# Fitting a minibinder to a CSD domain-containing protein

A phenylalanine stood on a helix of our target, a CSD domain-containing protein from Micrococcales, with further aromatic side chains on the neighboring strand and acidic loops nearby. Our starting point was a 94-residue minibinder that met this surface with its third and fourth helices.

The target: MSASDKPPAADLATITTWLPEESHGVATTDTDRHEVWIFFPMLRGGLRTDQLYVGKRVHLTYEPTPDQDGYKWIGIEVTPLPR

The starting binder: SREEFKKLVKEVAKENGVSVEEVPDEYVDAFIDRAEAIAKKLKEEGQSYILRMKVLYMSEYVKNGFSKSEEKAQRANIKDFLKYRDVFKEVANQ

A model of the two together, with the target as the first chain:
């Protein structure tokens, strides 16, 4: 949950890294090519970790990380594409 | 609710060969109740932002995300949650 005074970003994205043993990975956004860390509790809308793989298309909301520790962007909610 | 979550944790643990004694209600309760305090302590100790966010996101899921999910998604998320049961134990012992 973001406590920032800025609204979170939203975009379509492609899973570019998925580590099944850790249940986290990276999605790369379409608009600005942000590399966003994603983690299983962020999955909503019926999306499950067994449906994630490199190349999978998703929608996500995300925000900058406040202390620049390894990843510049962190996910908030990851959902299936509409339709 | 947290009670429904704890019940399903035990069911999924049994289905996946995890002893229910490794995920007692106390660990789940401690994780939910103390996540923000533990995340603050981890920050003071210089621990990574990602570790702190794992703690907070898992806690937020139990508080708010679980009840909004369909059972199939709930069960899948609990399997992933169980991968982190050592974190629950660590939090409970703090």
């Amino acid at each position: 949950m973001s406590a920032s005074d800025k609204p979170p970003a939203a975009d379509l994205a492609t899973i570019t890294t998925w580590l099944p043993e850790e249940s986290h990975g990276v999605a790369t956004t379409d608009t600005d090519r942000h590399e966003v860390w994603i983690f299983f509790p962020m999955l909503r809308g019926g999306l499950r970790t067994d449906q994630l793989y490199v190349g999978k298309r998703v929608h996500l909301t995300y925000e900058p990380t406040p202390d620049q520790d390894g990843y510049k962007w962190i996910g908030i909610e990851v959902t299936p594409l509409p339709r | 609710s947290r009670e429904e979550f704890k019940k399903l944790v035990k069911e999924v643990a049994k289905e996946n060969g995890v002893s229910v004694e490794e995920v007692p209600d106390e660990y789940v309760d401690a994780f939910i109740d103390r996540a923000e305090a533990i995340a603050k302590k981890l920050k003071e100790e210089g621990q990574s932002y990602i570790l702190r966010m794992k703690v907070l996101y898992m806690s937020e899921y139990v508080k708010n995300g679980f009840s909004k999910s369909e059972e199939k998604a709930q069960r899948a998320n609990i399997k992933d949650f169980l991968k982190y049961r050592d974190v629950f134990k660590e939090v409970a012992n703090q």

Every structure and binding effect here was computed rather than measured, so however plausible, each remains a prediction. A script chose the substitutions, all in the binder, and each candidate was compared with the best so far, the working design.

## Y to L at position 57, A to V at position 76

This pair probably impaired binding severely. On helix 3, Y57 had rested against the target's P41, M42 and I76 and hydrogen-bonded to its G75 backbone. On helix 4, A76 had touched the target's R48. The candidate yielded no reliable pose, so we could blame neither substitution alone.

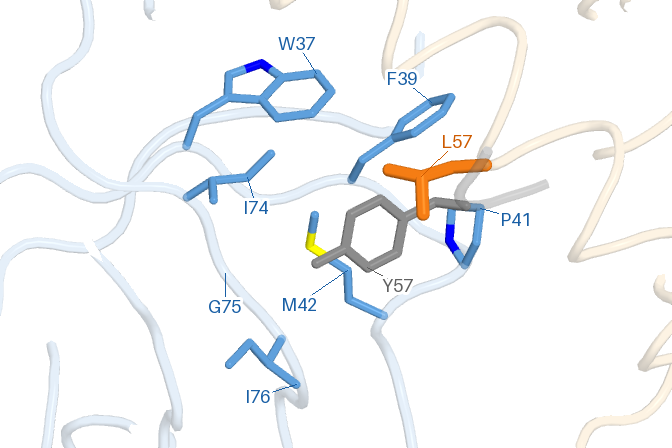
Y to L at position 57 near the target's P41, M42 and I76, with the old side chain gray, the new one orange and target residues blue. Dashes in these pictures mark polar contacts in a single prediction; the text goes by what most predictions agree on, which may be fewer bonds.

## R to K at position 52, E to R at position 60

In simulations, this candidate was predicted to bind less favorably than the working design. R52 had formed a salt bridge with the target's D67, which lysine scarcely reached, although the binder's K43 picked up that partner. Position 60 made no lasting contact either way. Arginine's longer, broader head may have suited this acidic loop better.

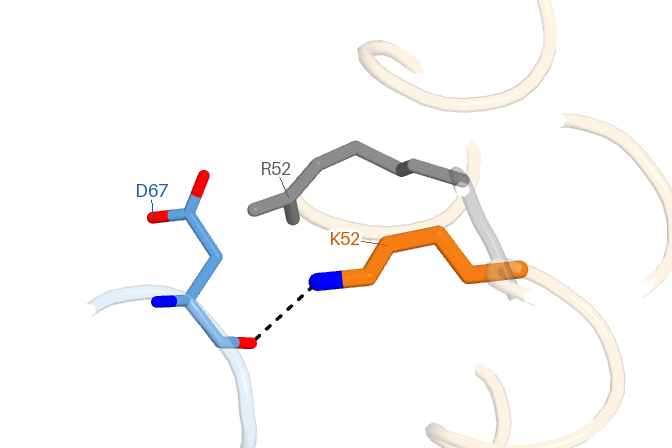
R to K at position 52, beside the target's D67.

## F to S at position 81, K to S at position 83

With both serines in the binder, predicted affinity fell sharply. F81 had leaned on the target's F40, while K83 had hydrogen-bonded to its S23 and P20 backbone. No dependable pose emerged, perhaps because serine was too short for either job.

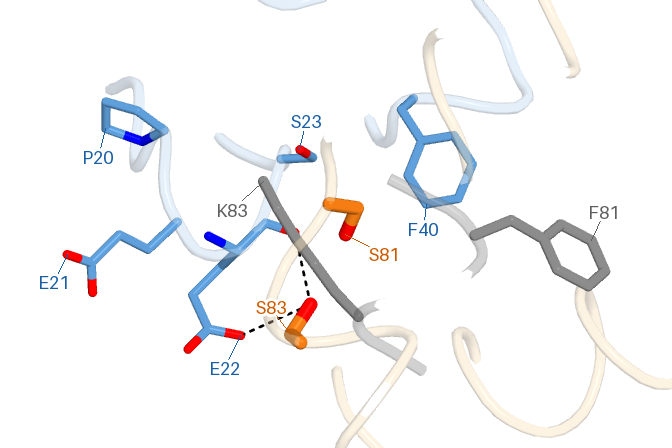
F to S at position 81 and K to S at position 83, with the target's P20, S23 and F40.

## K to E at position 40, Y to L at position 57

Predicted binding surpassed that of the working design. Position 40, on helix 2, had no steady target contact before or after. L57 gave up tyrosine's hydrogen bond and settled against the target's W37, F39 and P41, while the binder's K54 gained a salt bridge to E22 and a hydrogen bond to H24.

Leucine was evidently tolerated here, which cast suspicion on valine, or the particular pairing, in our first candidate. We carried both substitutions forward.

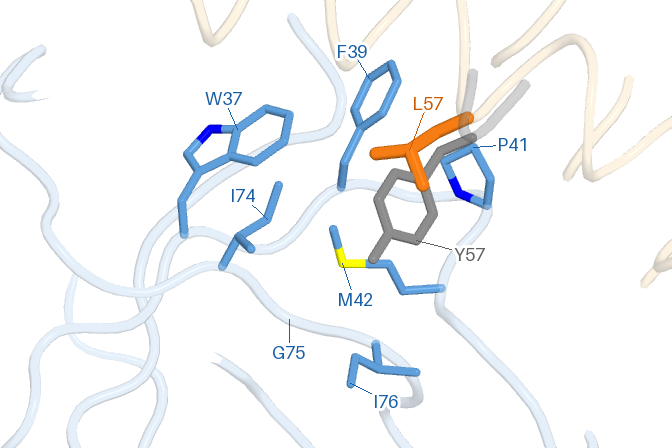
Y to L at position 57, among the target's W37, F39 and P41.

## E to D at position 36, D to K at position 80

Here, computed binding went up. Position 36 stayed clear of the interface. D80 had hydrogen-bonded to the target's S23 and T49, whereas K80 formed a salt bridge with its E22. The pose shifted too, ending a like-charge encounter between the binder's K72 and the target's R48. Better charge matching plausibly helped, and this became the working design.

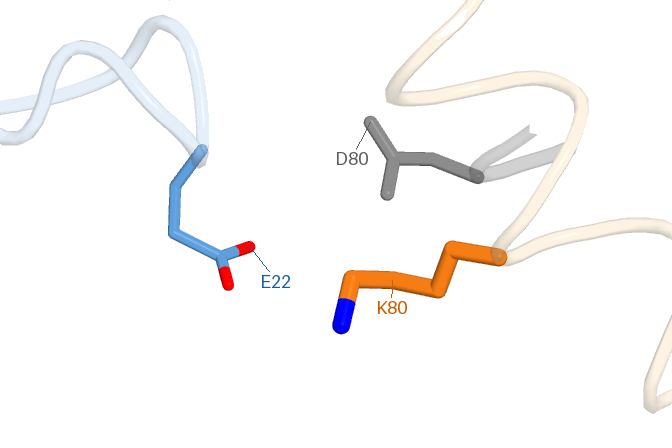
D to K at position 80 beside the target's E22, with the old binder laid onto the new pose.

## Y to G at position 49, K to G at position 80

These glycines probably weakened binding. Y49, on helix 3, had lain along the target's T65, D67 and Q68, but glycine kept only a backbone hydrogen bond to D69. G80 lost the bridge to the target's E22. Glycine also tends to loosen helices, so several explanations were open.

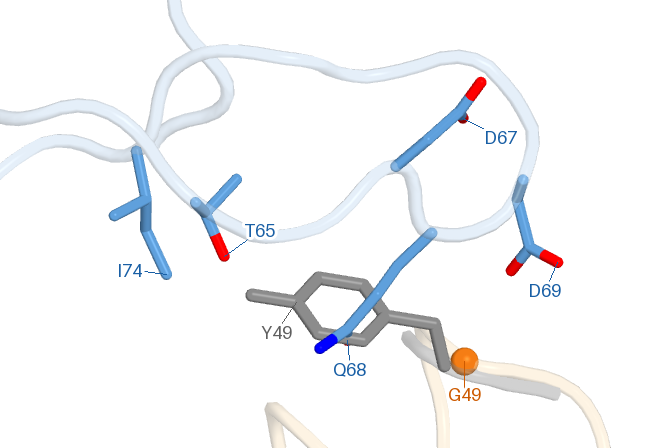
Y to G at position 49, along the target's T65, D67, Q68 and D69.

## A to R at position 73, N to Y at position 77

The modelled candidate bound far less favorably than the working design. On helix 4, A73 had touched the target's F40, and N77 its F39. Both replacements kept those partners and added hydrogen bonds, arginine to the target's S23 and T49, tyrosine to its E22 backbone.

Those gains did not explain the result. Bulk may have disturbed the fit, since the binder's Y49 and M53 both lost contacts.

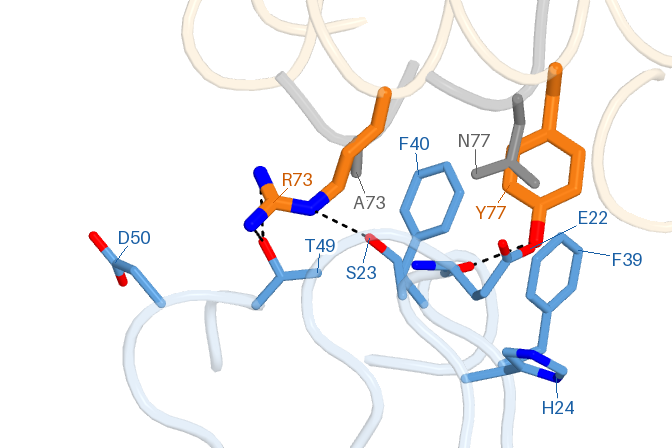
A to R at position 73 and N to Y at position 77, facing the target's E22, S23, F39, F40 and T49.

## Y to L at position 49, E to N at position 70

When the binder carried this pair, its expected affinity fell. L49 retained only the target's D67. The binder's loop residue E70 had lain against the target's F40, R48 and T49, hydrogen-bonding to both the side chain and backbone of T49. Asparagine preserved those bonds but lost R48, possibly because it was shorter and uncharged.

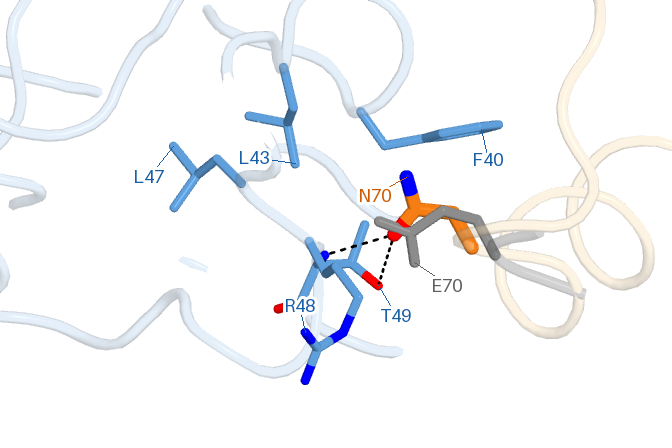
E to N at position 70, near the target's F40, R48 and T49.

## Y to A at position 49, L to V at position 57

This candidate's predicted binding exceeded the working design's. A49 traded tyrosine's contacts for a touch on the target's D69, and the binder's R52 now bridged to D69 as well as D67. V57 left the target's W37 and nestled against F39, P41 and M42.

Smaller side chains may have let helix 3 seat better, though neither substitution was isolated. We kept both, having learned that position 49 did not require tyrosine.

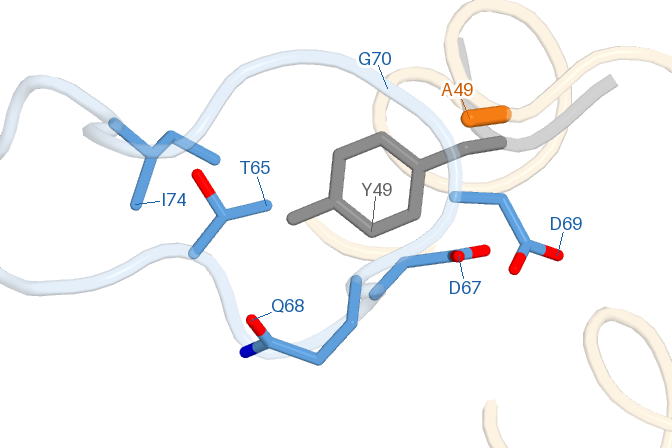
Y to A at position 49, beside the target's loop from T65 to G70.

## E to Q at position 70, A to L at position 73

This time, computed binding dropped steeply. E70 and A73 had both contacted the target's F40, and the candidate gave no trustworthy pose. Removing the charge could have mattered, as could crowding that ring with leucine.

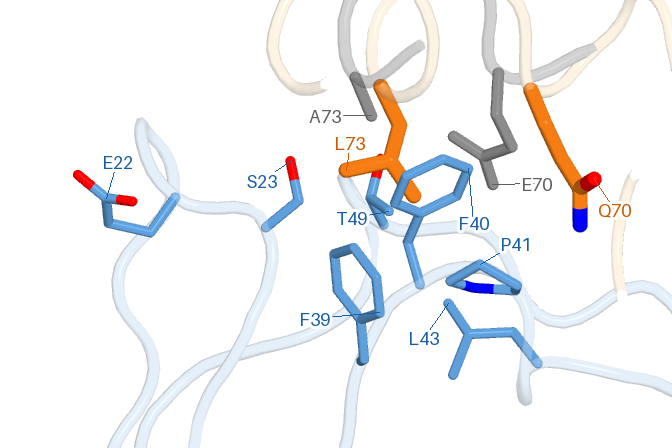
E to Q at position 70 and A to L at position 73 near the target's F40 and T49, with the candidate laid onto the earlier pose.

## M to V at position 53, N to L at position 77

These substitutions likely impaired binding. M53, on helix 3, had spanned the target's W37, T65 and I74, but valine reached only W37. L77 added the target's F40 to its F39 contact, while the binder's M58 and Y61 lost F40. Methionine's flexible length seemed useful here.

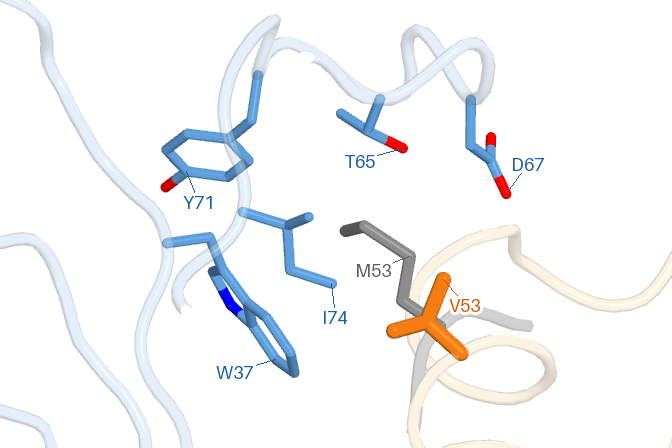
M to V at position 53, with the target's W37, T65 and I74.

## R to E at position 52, V to D at position 57

In simulations, this candidate was predicted to bind much less favorably than the working design. It had no credible pose, but chemistry suggested two problems. Glutamate replaced the arginine that had paired with the target's D67 and D69, inviting repulsion. Aspartate put a charge where valine had met the target's nonpolar F39, P41 and M42.

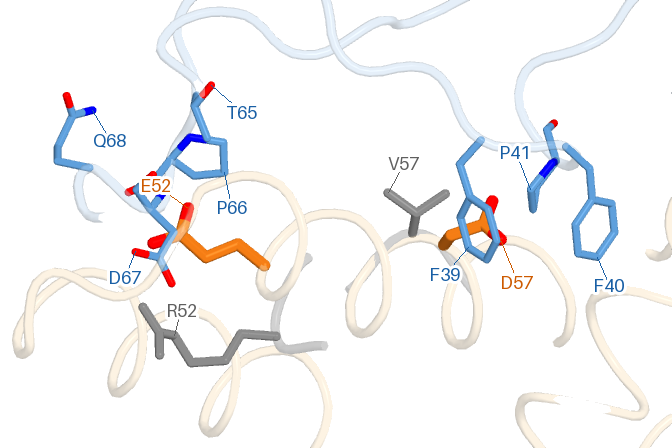
R to E at position 52 and V to D at position 57 near the target's D67, F39 and P41, with the candidate laid onto the earlier pose.

## Y to V at position 61, E to D at position 70

With this pair installed, predicted affinity plunged. Y61, on helix 3, had covered the target's F40 and P41, and E70 had also reached F40. No convincing pose remained, conceivably because both replacements were too short to enclose that ring.

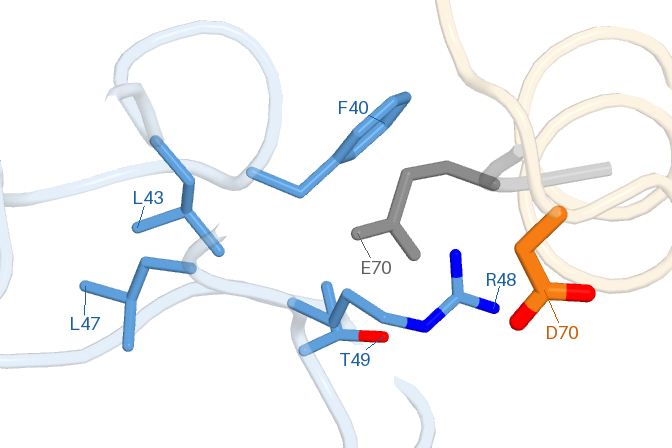
E to D at position 70 near the target's F40, R48 and T49, with the candidate laid onto the earlier pose.

## M to K at position 53, E to K at position 70

Modelled binding trailed far behind that of the working design. K53 kept the target's W37 and hydrogen-bonded to T65, but lost I74. K70 abandoned the target's R48 and T49 for L43, while still touching F40. Positive charge may have been unwelcome both on the nonpolar patch and near R48.

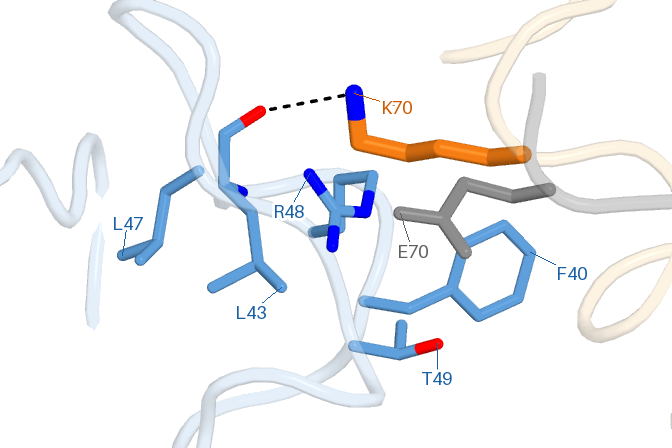
E to K at position 70, among the target's F40, L43, R48 and T49.

## M to R at position 53, E to P at position 70

For this pair, computed binding went down markedly. R53 touched the target's W37 and I74 and hydrogen-bonded to T65, though it brought charge to a greasy surface. P70 still met the target's F40 and T49, but lost R48 and the hydrogen bonds to T49, which proline's side chain could not supply.

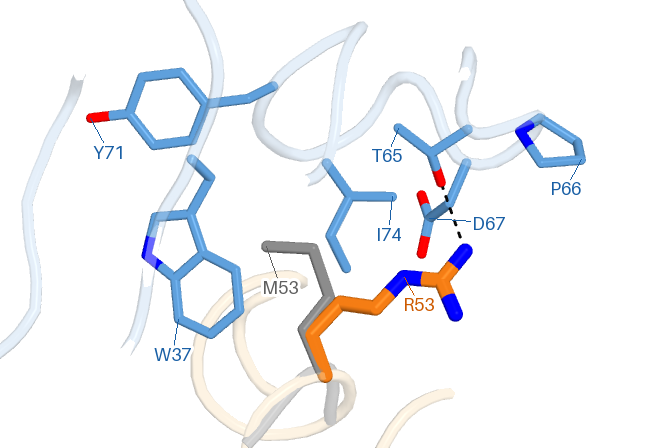
M to R at position 53, beside the target's W37, T65 and I74.

## K to N at position 54, E to D at position 70

Together, these probably weakened binding greatly. On helix 3, N54 still touched the target's W37 and F39, but forfeited lysine's bonds to E22 and H24. D70 held its hydrogen bonds to the target's T49, yet no longer reached F40 or R48. Length appeared to matter at both positions.

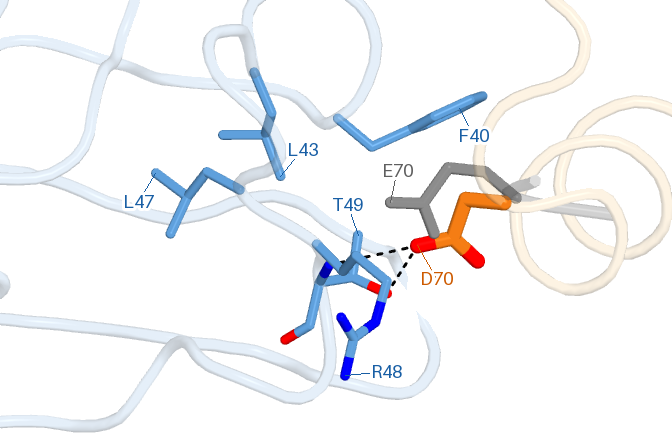
E to D at position 70, with the target's F40, R48 and T49.

## What the predictions favored

The best design was the candidate that introduced A49 and V57, and it also carried D36, E40 and K80. Its modelled interface was confident, and it was predicted to bind far better than the starting binder.

Its sequence: SREEFKKLVKEVAKENGVSVEEVPDEYVDAFIDRADAIAEKLKEEGQSAILRMKVLVMSEYVKNGFSKSEEKAQRANIKKFLKYRDVFKEVANQ

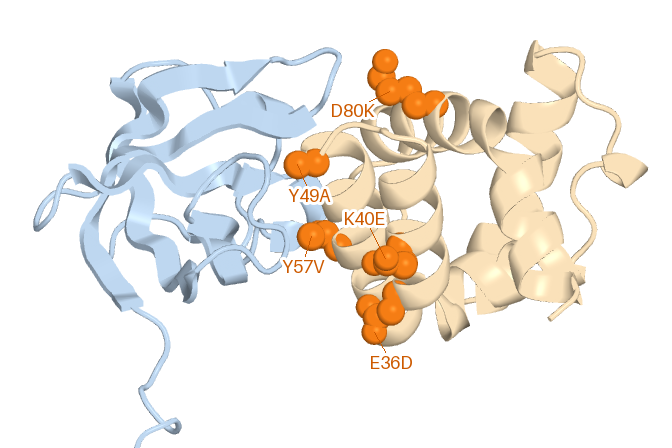
The final complex, with the target pale blue, the binder pale orange and side chains differing from the start as orange spheres.

Because substitutions came in pairs, the lessons for single positions remained inferences. The predictions favored nonpolar cover for the target's W37, F39 and F40, supplied by the binder's I50, a long M53, a compact V57, M58 and an aromatic Y61. Small residues suited positions 49 and 73.

Around that core, they favored matched charges with enough reach: the binder's R52 for the target's D67 and D69, and K54 and K80 for its E22. At position 70 they favored glutamate, which hydrogen-bonded to the target's T49 while touching F40 and R48; every candidate replacing it fared worse.

The things to avoid, by these predictions, were charge at positions 53 and 57, acid at 52, bulk at 73 and 77, and shortened side chains at 53, 54, 61 and 70.